# Side-chain swaps in a minibinder against a Vibrio parahaemolyticus recombinase family protein

Target sequence: MRLGFVLDDGDLAIQLRALDAARCDQIVQGDALDVVKRLSGGDVLVVWRIDKLATDLSRLQRIIKQVHDAGASLELIFERINSRAGGDFNLPALVNLFEKI

Starting binder, 83 residues: SKVMKLVEKLFRLMKKKGLPRLARAFIRRVKEIMEKTKDEEEMEREIKFAAFVYFVRAIARERRRGGGGEEEEEEEEEEEEEQ

A model of the two together, with the target as the first chain:
């Protein structure tokens, strides 16, 4: 399942257009940490931009970990990134690096 | 101060990696954060997050450039203008 996540802010319309173009099966809003609990193996969490998902590194790390632990992947439309456990782009490692600065 | 030491460290990292346009965009964002945020701990968290976001976007663009030419240059200019 391709699950789109939106932040209800001043950019809601552009987020919805991006997620629609990305062929999301559902689009949800709310607390990202609650939303990721719905993910199962093979699912994709689709988000327009990384800063719509979190605004601090600690929270972002928790979200990415839950996505990967579920066997799901994170797709970031603006950044053109797909992050999954064992994937070519190690987003969790990069988050951890910046947390420690 | 701790905030200014953090900014200097991150700015040098961006310059060392050859990302001067990224470094300029980062400094503009830092100025916005410092104007809007009163708490130093919150300011530091926001600055780290901003640096991370800019760096992630630069790395992702660099990986994609391994497959093309002209499109890569245009893409970089577009993203900097948006920030």
């Amino acid at each position: 399942m391709r699950l789109g996540f939106v932040l209800d802010d001043g950019d809601l319309a552009i987020q919805l257009r991006a997620l629609d173009a990305a062929r999301c099966d559902q689009i949800v809003q709310g607390d990202a940490l609650d939303v990721v609990k719905r993910l199962s193996g093979g699912d994709v969490l689709v988000v327009w931009r990384i800063d719509k998902l979190a605004t601090d590194l600690s929270r972002l790390q928790r979200i990415i970990k839950q996505v990967h632990d579920a066997g799901a992947s994170l797709e970031l439309i603006f950044e053109r990134i797909n992050s999954r456990a064992g994937g070519d782009f190690n987003l969790p490692a990069l988050v951890n690096l910046f947390e420690k600065i | 101060s701790k905030v200014m030491k953090l900014v200097e460290k991150l700015f040098r990292l961006m310059k060392k990696k050859g990302l001067p346009r990224l470094a300029r965009a980062f400094i503009r964002r830092v100025k916005e954060i410092m104007e809007k945020t009163k708490d130093e701990e919150e300011m530091e968290r926001e600055i780290k997050f901003a640096a991370f976001v800019y760096f992630v976007r630069a790395i992702a663009r660099e990986r994609r450039r391994g497959g093309g030419g002209e499109e890569e240059e245009e893409e970089e200019e577009e993203e900097e203008e948006e920030q």

The site on this recombinase family protein is a largely helical hydrophobic patch formed by target I50, L57, L60, L91, L94, V95 and F98, bordered by loops and a strand that carry the charged target residues R49, D51, E79 and R80. The starting binder meets it mainly through helix 3, with a small contribution from helix 1.

All structures here, and all gains, losses and ties in binding, are computed rather than measured. Each variant is built on the best design so far, called the incumbent, and compared with it. Residues belong to the binder unless marked as the target's.

## R64Q

Predicted binding remains comparable after R64Q. In helix 3, R64 hydrogen-bonds to the backbone of target E79 and R80, but also puts its positive charge near that of target R80. Glutamine gives up the bonds along with the repulsion, and the two effects may cancel. The starting design remains the incumbent.

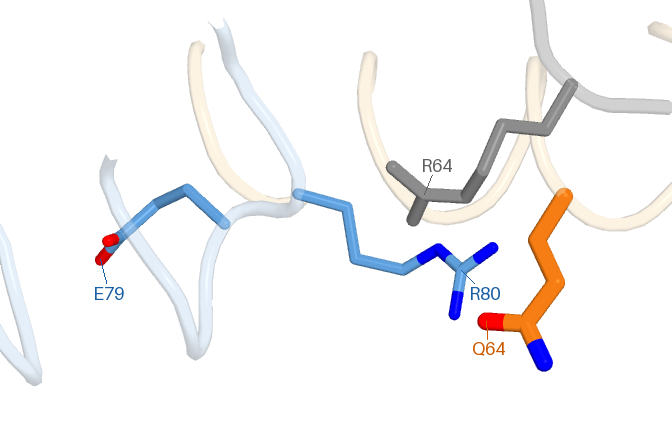
R64Q beside target E79 and R80, with the old side chain gray, the new one orange and target residues blue. Throughout, dashed lines are the polar contacts of just the one model drawn; the text goes by what most predictions agree on, which may be fewer bonds.

## R63H

As far as modelled binding goes, R63H is neutral. R63 in helix 3 rests against target D88 and F89, whereas histidine only grazes the latter. This contact appears to contribute little, and the swap is not kept.

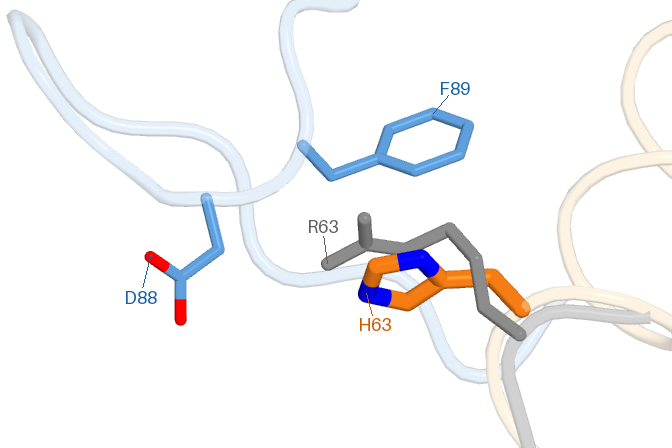
R63H with target D88 and F89.

## L13S/F49L/R57Y

The L13S/F49L/R57Y variant is predicted to bind about as strongly as the incumbent. In helix 3, F49 covers target D51 and the stretch from target A54 to L57, while leucine reaches only target D51 and T55. Y57 preserves packing against target F78 and E79, losing arginine's salt bridges to target D51 and E79 but also its repulsion with target R49. S13 drops a faint helix 1 contact with target F98. These changes may partly offset each other, and none is carried forward.

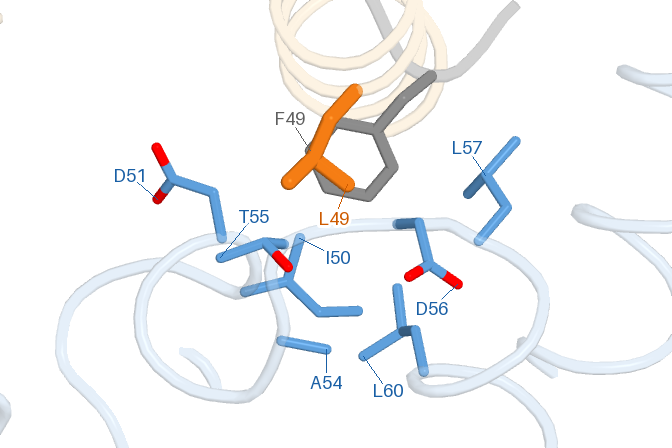
F49L among target I50, D51, A54, T55, D56, L57 and L60.

## F52M/F55L/E75G

In the predictions, F52M/F55L/E75G performs on par with the incumbent. F52 projects from helix 3 into the middle of the hydrophobic patch. Methionine, long and flexible, retains most of those contacts but misses target L91 and L94. L55 still meets target F98, and position 75 in helix 4 has no lasting contact in either form. The incumbent stands.

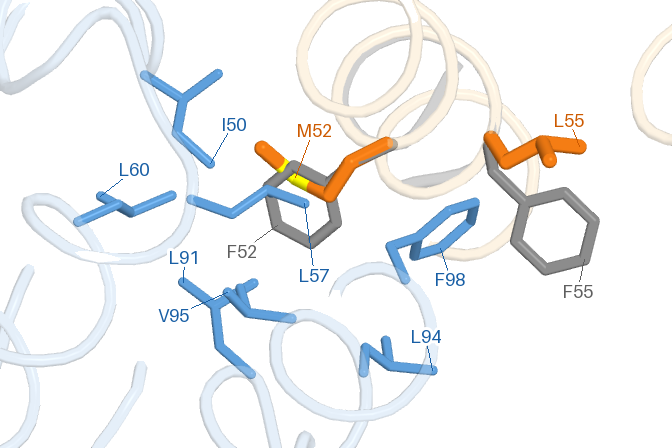
F52M and F55L with target residues including I50, L57, V95 and F98.

## A51Y

The computed effect of A51Y on binding is detrimental. A51 in helix 3 lies against target F98. Tyrosine also reaches target I101, but L10 loses both of those partners and F52 loses target L91. The ring may crowd a space suited to a small side chain, so its added contact brings no benefit. The swap is dropped.

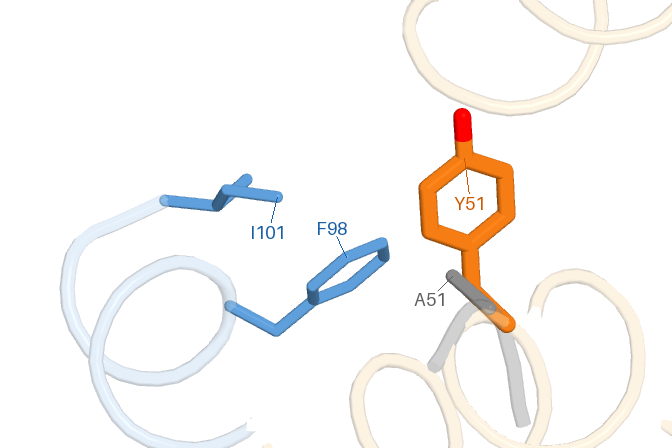
A51Y next to target F98 and I101.

## L10Q/F49Y/V53L

Modelled binding stays comparable after L10Q/F49Y/V53L. Y49 keeps most of the phenylalanine's packing and adds a hydrogen bond to the backbone of target A54. Meanwhile, Q10 in helix 1 only brushes target F98, and L53 in helix 3 scarcely reaches target I50. The binder shifts, and R57 loses its salt bridge to target D51. Gains and losses plausibly balance, and the incumbent is unchanged.

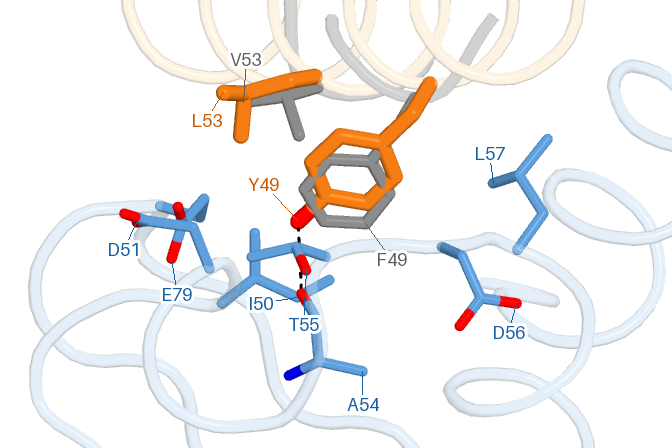
F49Y and V53L with target residues including I50, D51, A54 and T55.

## K48P

For predicted binding, K48P is detrimental. K48 hydrogen-bonds to the backbone of target E99 and I101, at the end of the target chain. Proline makes neither bond and only skims target L57 and F98. Because it lacks a backbone amide hydrogen, it may also disturb helix 3. Lysine stays.

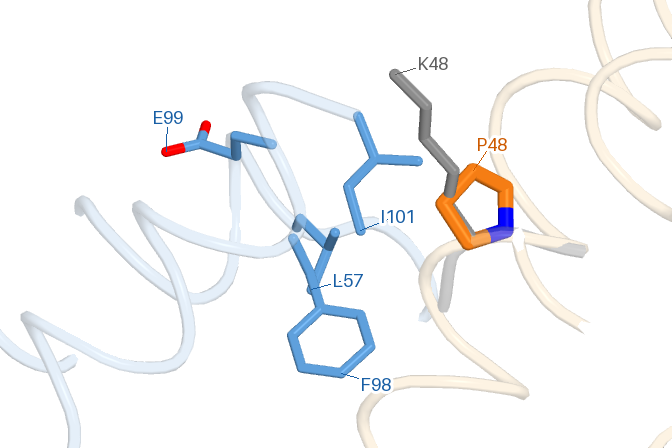
K48P with target L57, F98, E99 and I101.

## F49T/I59M/R63K

The F49T/I59M/R63K variant is expected to bind more weakly than the incumbent. T49 hydrogen-bonds to the backbone of target T55 but abandons the rest of the ring's broad footprint. Further along helix 3, M59 keeps isoleucine's contacts with target F89 and L94, while K63 loosens those with target D88 and F89. Lost packing at 49 is a likely cause, although the swaps are not separated here. All are discarded.

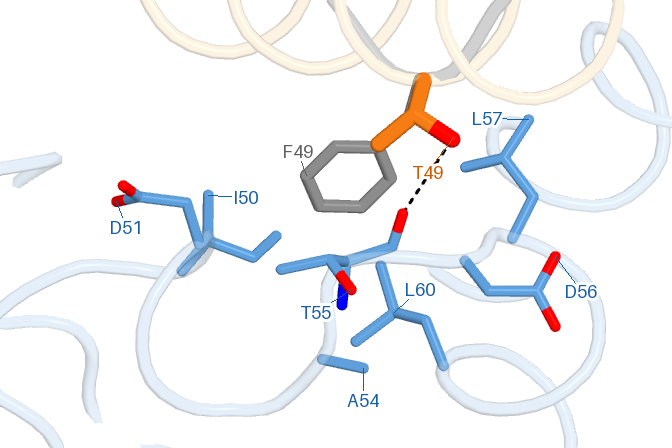
F49T with target residues including D51, A54, T55 and L57.

## F55I

The F55I variant is computed to perform on par with the incumbent. Both side chains lean on target F98 from helix 3, suggesting that this contact needs hydrophobic surface but not necessarily a ring. F55 is retained.

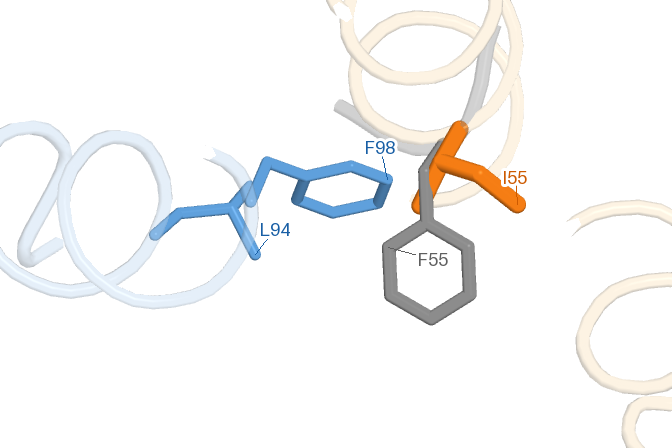
F55I beside target L94 and F98.

## L10M/F52V/E82V

The predicted effect of L10M/F52V/E82V on binding is unfavorable. V52 reaches only target L57 and F98, leaving much of the patch uncovered. The binder moves, separating I59 from target L94 and A60 from target I81. M10 still touches target F98, and position 82 in helix 4 has no stable contact before or after. Valine is probably too short for a space that methionine can largely fill. The variant is set aside.

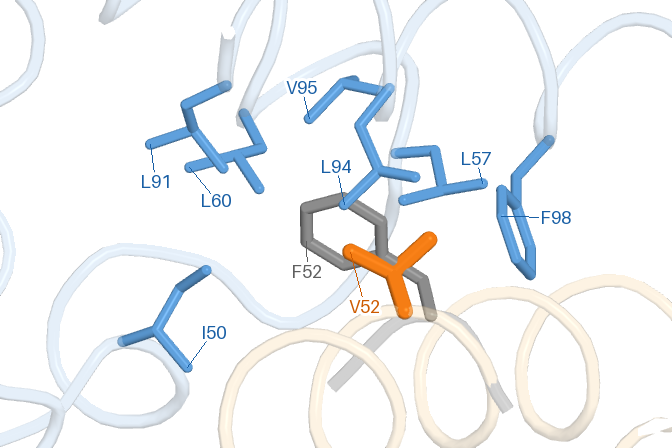
F52V amid target I50, L57, L60, L91, L94, V95 and F98.

## A51R/R57A/E82Q

Computed binding deteriorates after A51R/R57A/E82Q. A57 still touches target F78 and E79 but forms no salt bridges. R51 contacts target F98, as alanine does, while K48 loses its hydrogen bond to target E99. Q82 stays off the target. Since the neutral variant containing R57Y also lacks those bridges and that bond, bulk or charge at 51 is a plausible cause. None of the swaps is kept.

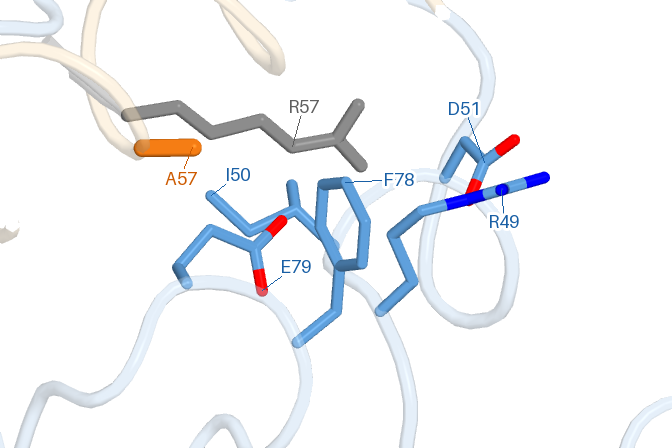
R57A with target R49, I50, D51, F78 and E79.

## K9F/A51Y/E82D

As far as predicted binding goes, K9F/A51Y/E82D is detrimental. F9 in helix 1 loses lysine's marginal contact with target I101, and D82 has no steady partner. Y51 lies against target F98, and L10 and F52 lose the same contacts as with A51Y alone. The tyrosine could therefore account for the decline by itself. The incumbent holds.

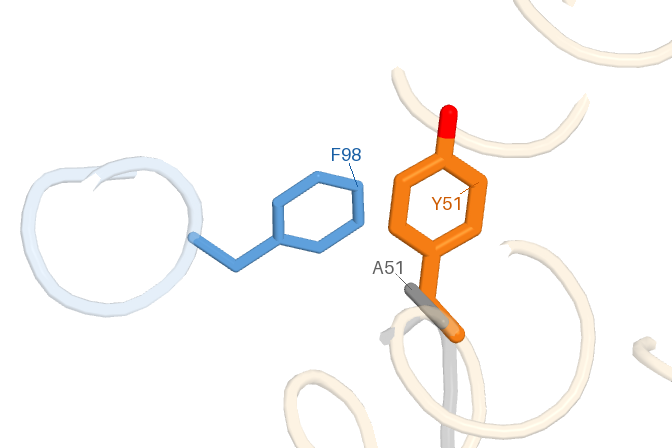
A51Y beside target F98.

## F49Q/A60H/R63F

The F49Q/A60H/R63F variant is predicted to bind far more weakly than the incumbent. The swaps alter helix 3 where F49 covers the loop around target T55, A60 meets target I81, and R63 meets target D88 and F89. The variant cannot be placed reliably on the target, so there are no new contacts to explain the loss. It is discarded.

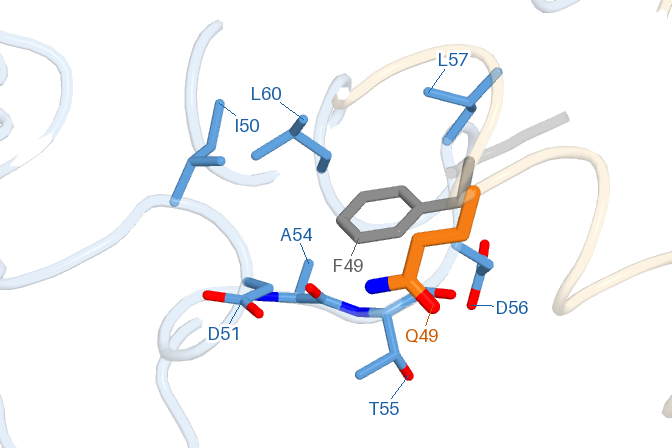
F49Q, with the variant superimposed on the incumbent's pose, near target D51, A54, T55 and L57.

## F49H/F52I/E82R

In the model, F49H/F52I/E82R performs far worse than the incumbent. H49 hydrogen-bonds to the backbone of target A54 but loses target D56 and L57. I52 keeps target L57, V95 and F98 while losing target I50, L60, L91 and L94. R82 makes no lasting contact. Shrinking two neighboring hydrophobic footprints at once may explain the size of the drop, and both phenylalanines stay.

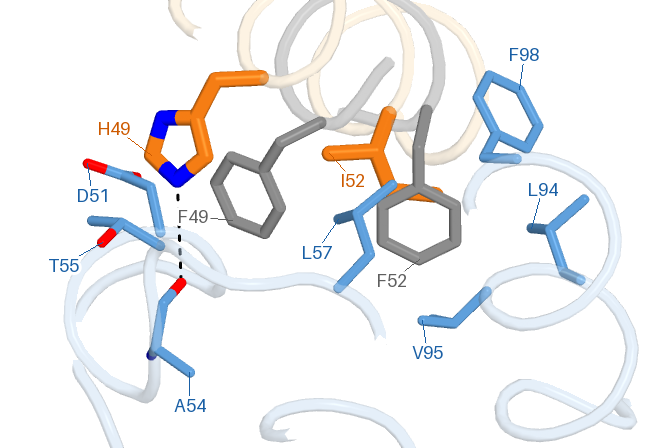
F49H and F52I with target residues including D51, A54, L57, V95 and F98.

## R63A

The computed effect of R63A on binding is neutral. Alanine gives up the packing against target D88 and F89 altogether, which supports the inference from R63H that this contact is dispensable. The starting design is still the incumbent.

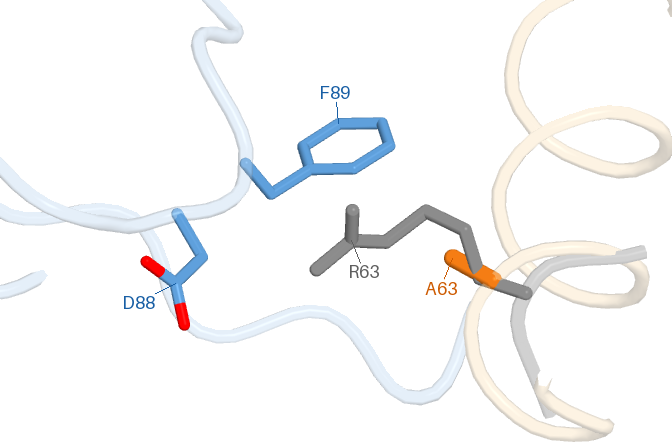
R63A with target D88 and F89.

## L13V

Predicted binding improves after L13V. In helix 1, L13 only grazes target F98 and valine has no stable target contact, so the effect is presumably indirect. L6 takes over from L10 against target F98 and I101, K48 gains target L57, and A51 leaves target F98. The smaller side chain may let the helices settle differently, but similar L6 contacts appear in neutral and weaker variants, so the contacts do not fully explain the gain. L13V is carried forward in the new incumbent.

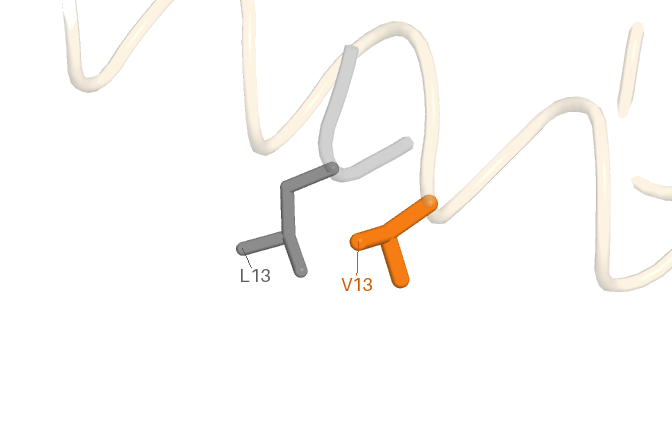
L13V, with the old binder superimposed on the new pose and no target residue near enough to draw.

## A60Q/E70Q/E77Y

For modelled binding, A60Q/E70Q/E77Y is beneficial. Q60 keeps alanine's contact with target I81 and adds hydrogen bonds to the backbone of target E79 and R80. A neutral amide suits this edge, since it can bond to backbone without bringing positive charge toward target R80. Elsewhere, F49 gains target I50 and L60, and V56 exchanges target L91 for target I50.

In helix 4, position 70 remains off the target, while Y77 loses glutamate's packing against target F78 and its salt bridge to target R80. Q60 is the likeliest source of the gain, but no variant isolates it. All three swaps join L13V in the incumbent.

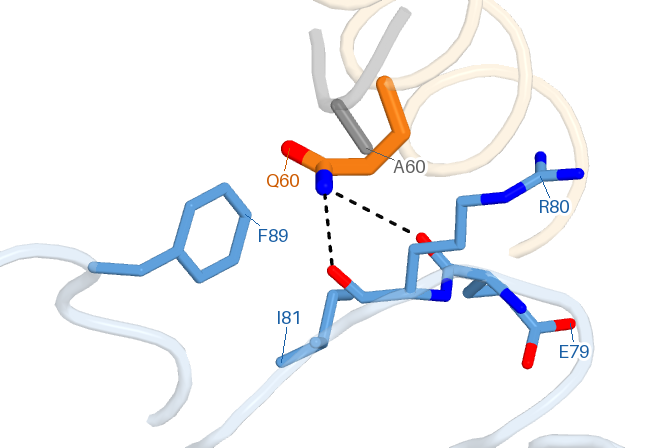
A60Q with target E79, R80, I81 and F89.

## K9R/V53R/F55Y

The K9R/V53R/F55Y variant is expected to bind far more weakly than the incumbent. V53 makes a simple hydrophobic contact with target I50. Arginine adds a salt bridge to target D51, but places its charge against target I50 and close to target R49. R9 gains target I101 and Y55 gains target L94, while K48 and F49 lose some packing. Repulsion and the cost of burying polar groups may outweigh the new contacts, though no single swap can be blamed. The variant is rejected.

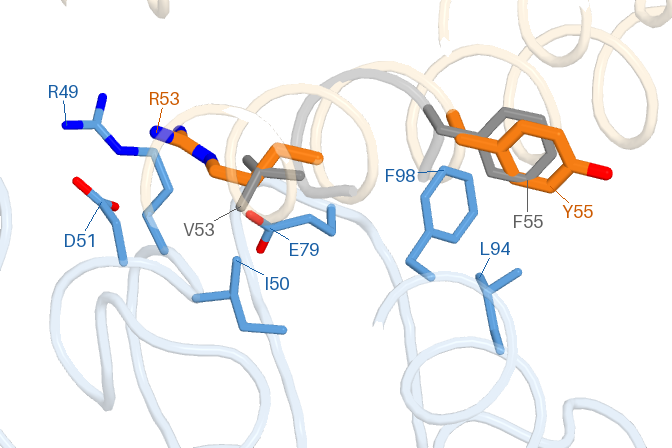
V53R and F55Y with target R49, I50, D51, E79, L94 and F98.

## L13V/A60Q/E70Q/E77Y

Best design overall: SKVMKLVEKLFRVMKKKGLPRLARAFIRRVKEIMEKTKDEEEMEREIKFAAFVYFVRAIQRERRRGGGGQEEEEEEYEEEEEQ

This design is predicted to bind far better than the starting binder, and its interface is modelled with confidence.

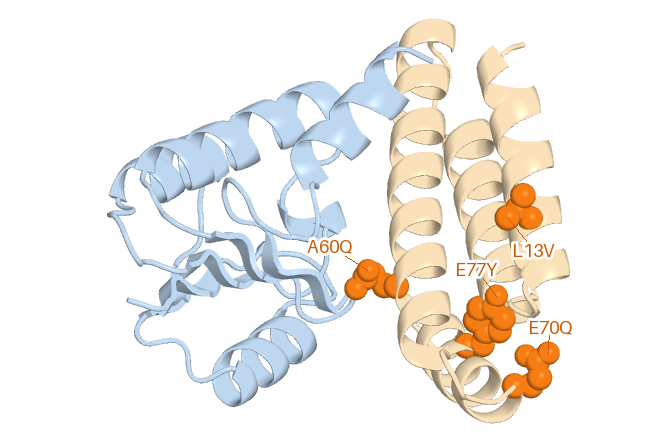
The final complex, with the target pale blue, the binder pale orange and side chains that differ from the start as orange spheres.

The predictions favor large hydrophobic side chains at the center of the interface, with F52 spanning the target's helical patch and F49 covering the adjacent target loop. Methionine at 52 and leucine or tyrosine at 49 occur in neutral variants. By contrast, valine or isoleucine at 52 and threonine, histidine or glutamine at 49 occur only in variants predicted to be weaker, each alongside other swaps. V53 and V56 add packing against target I50, and position 55 can meet target F98 with either an aromatic or an aliphatic side chain.

At the rim, the predictions favor side chains that hydrogen-bond to target backbone: K48 at one end and, probably, Q60 at the other. R57 pairs with target D51 and E79, though those bridges do not appear essential, and R63 and R64 tolerate replacement in the starting design. Away from direct contact, valine is preferred to leucine at 13. The models argue against proline at 48, bulky residues at 51 and, more tentatively, positive charge at 53 near target R49.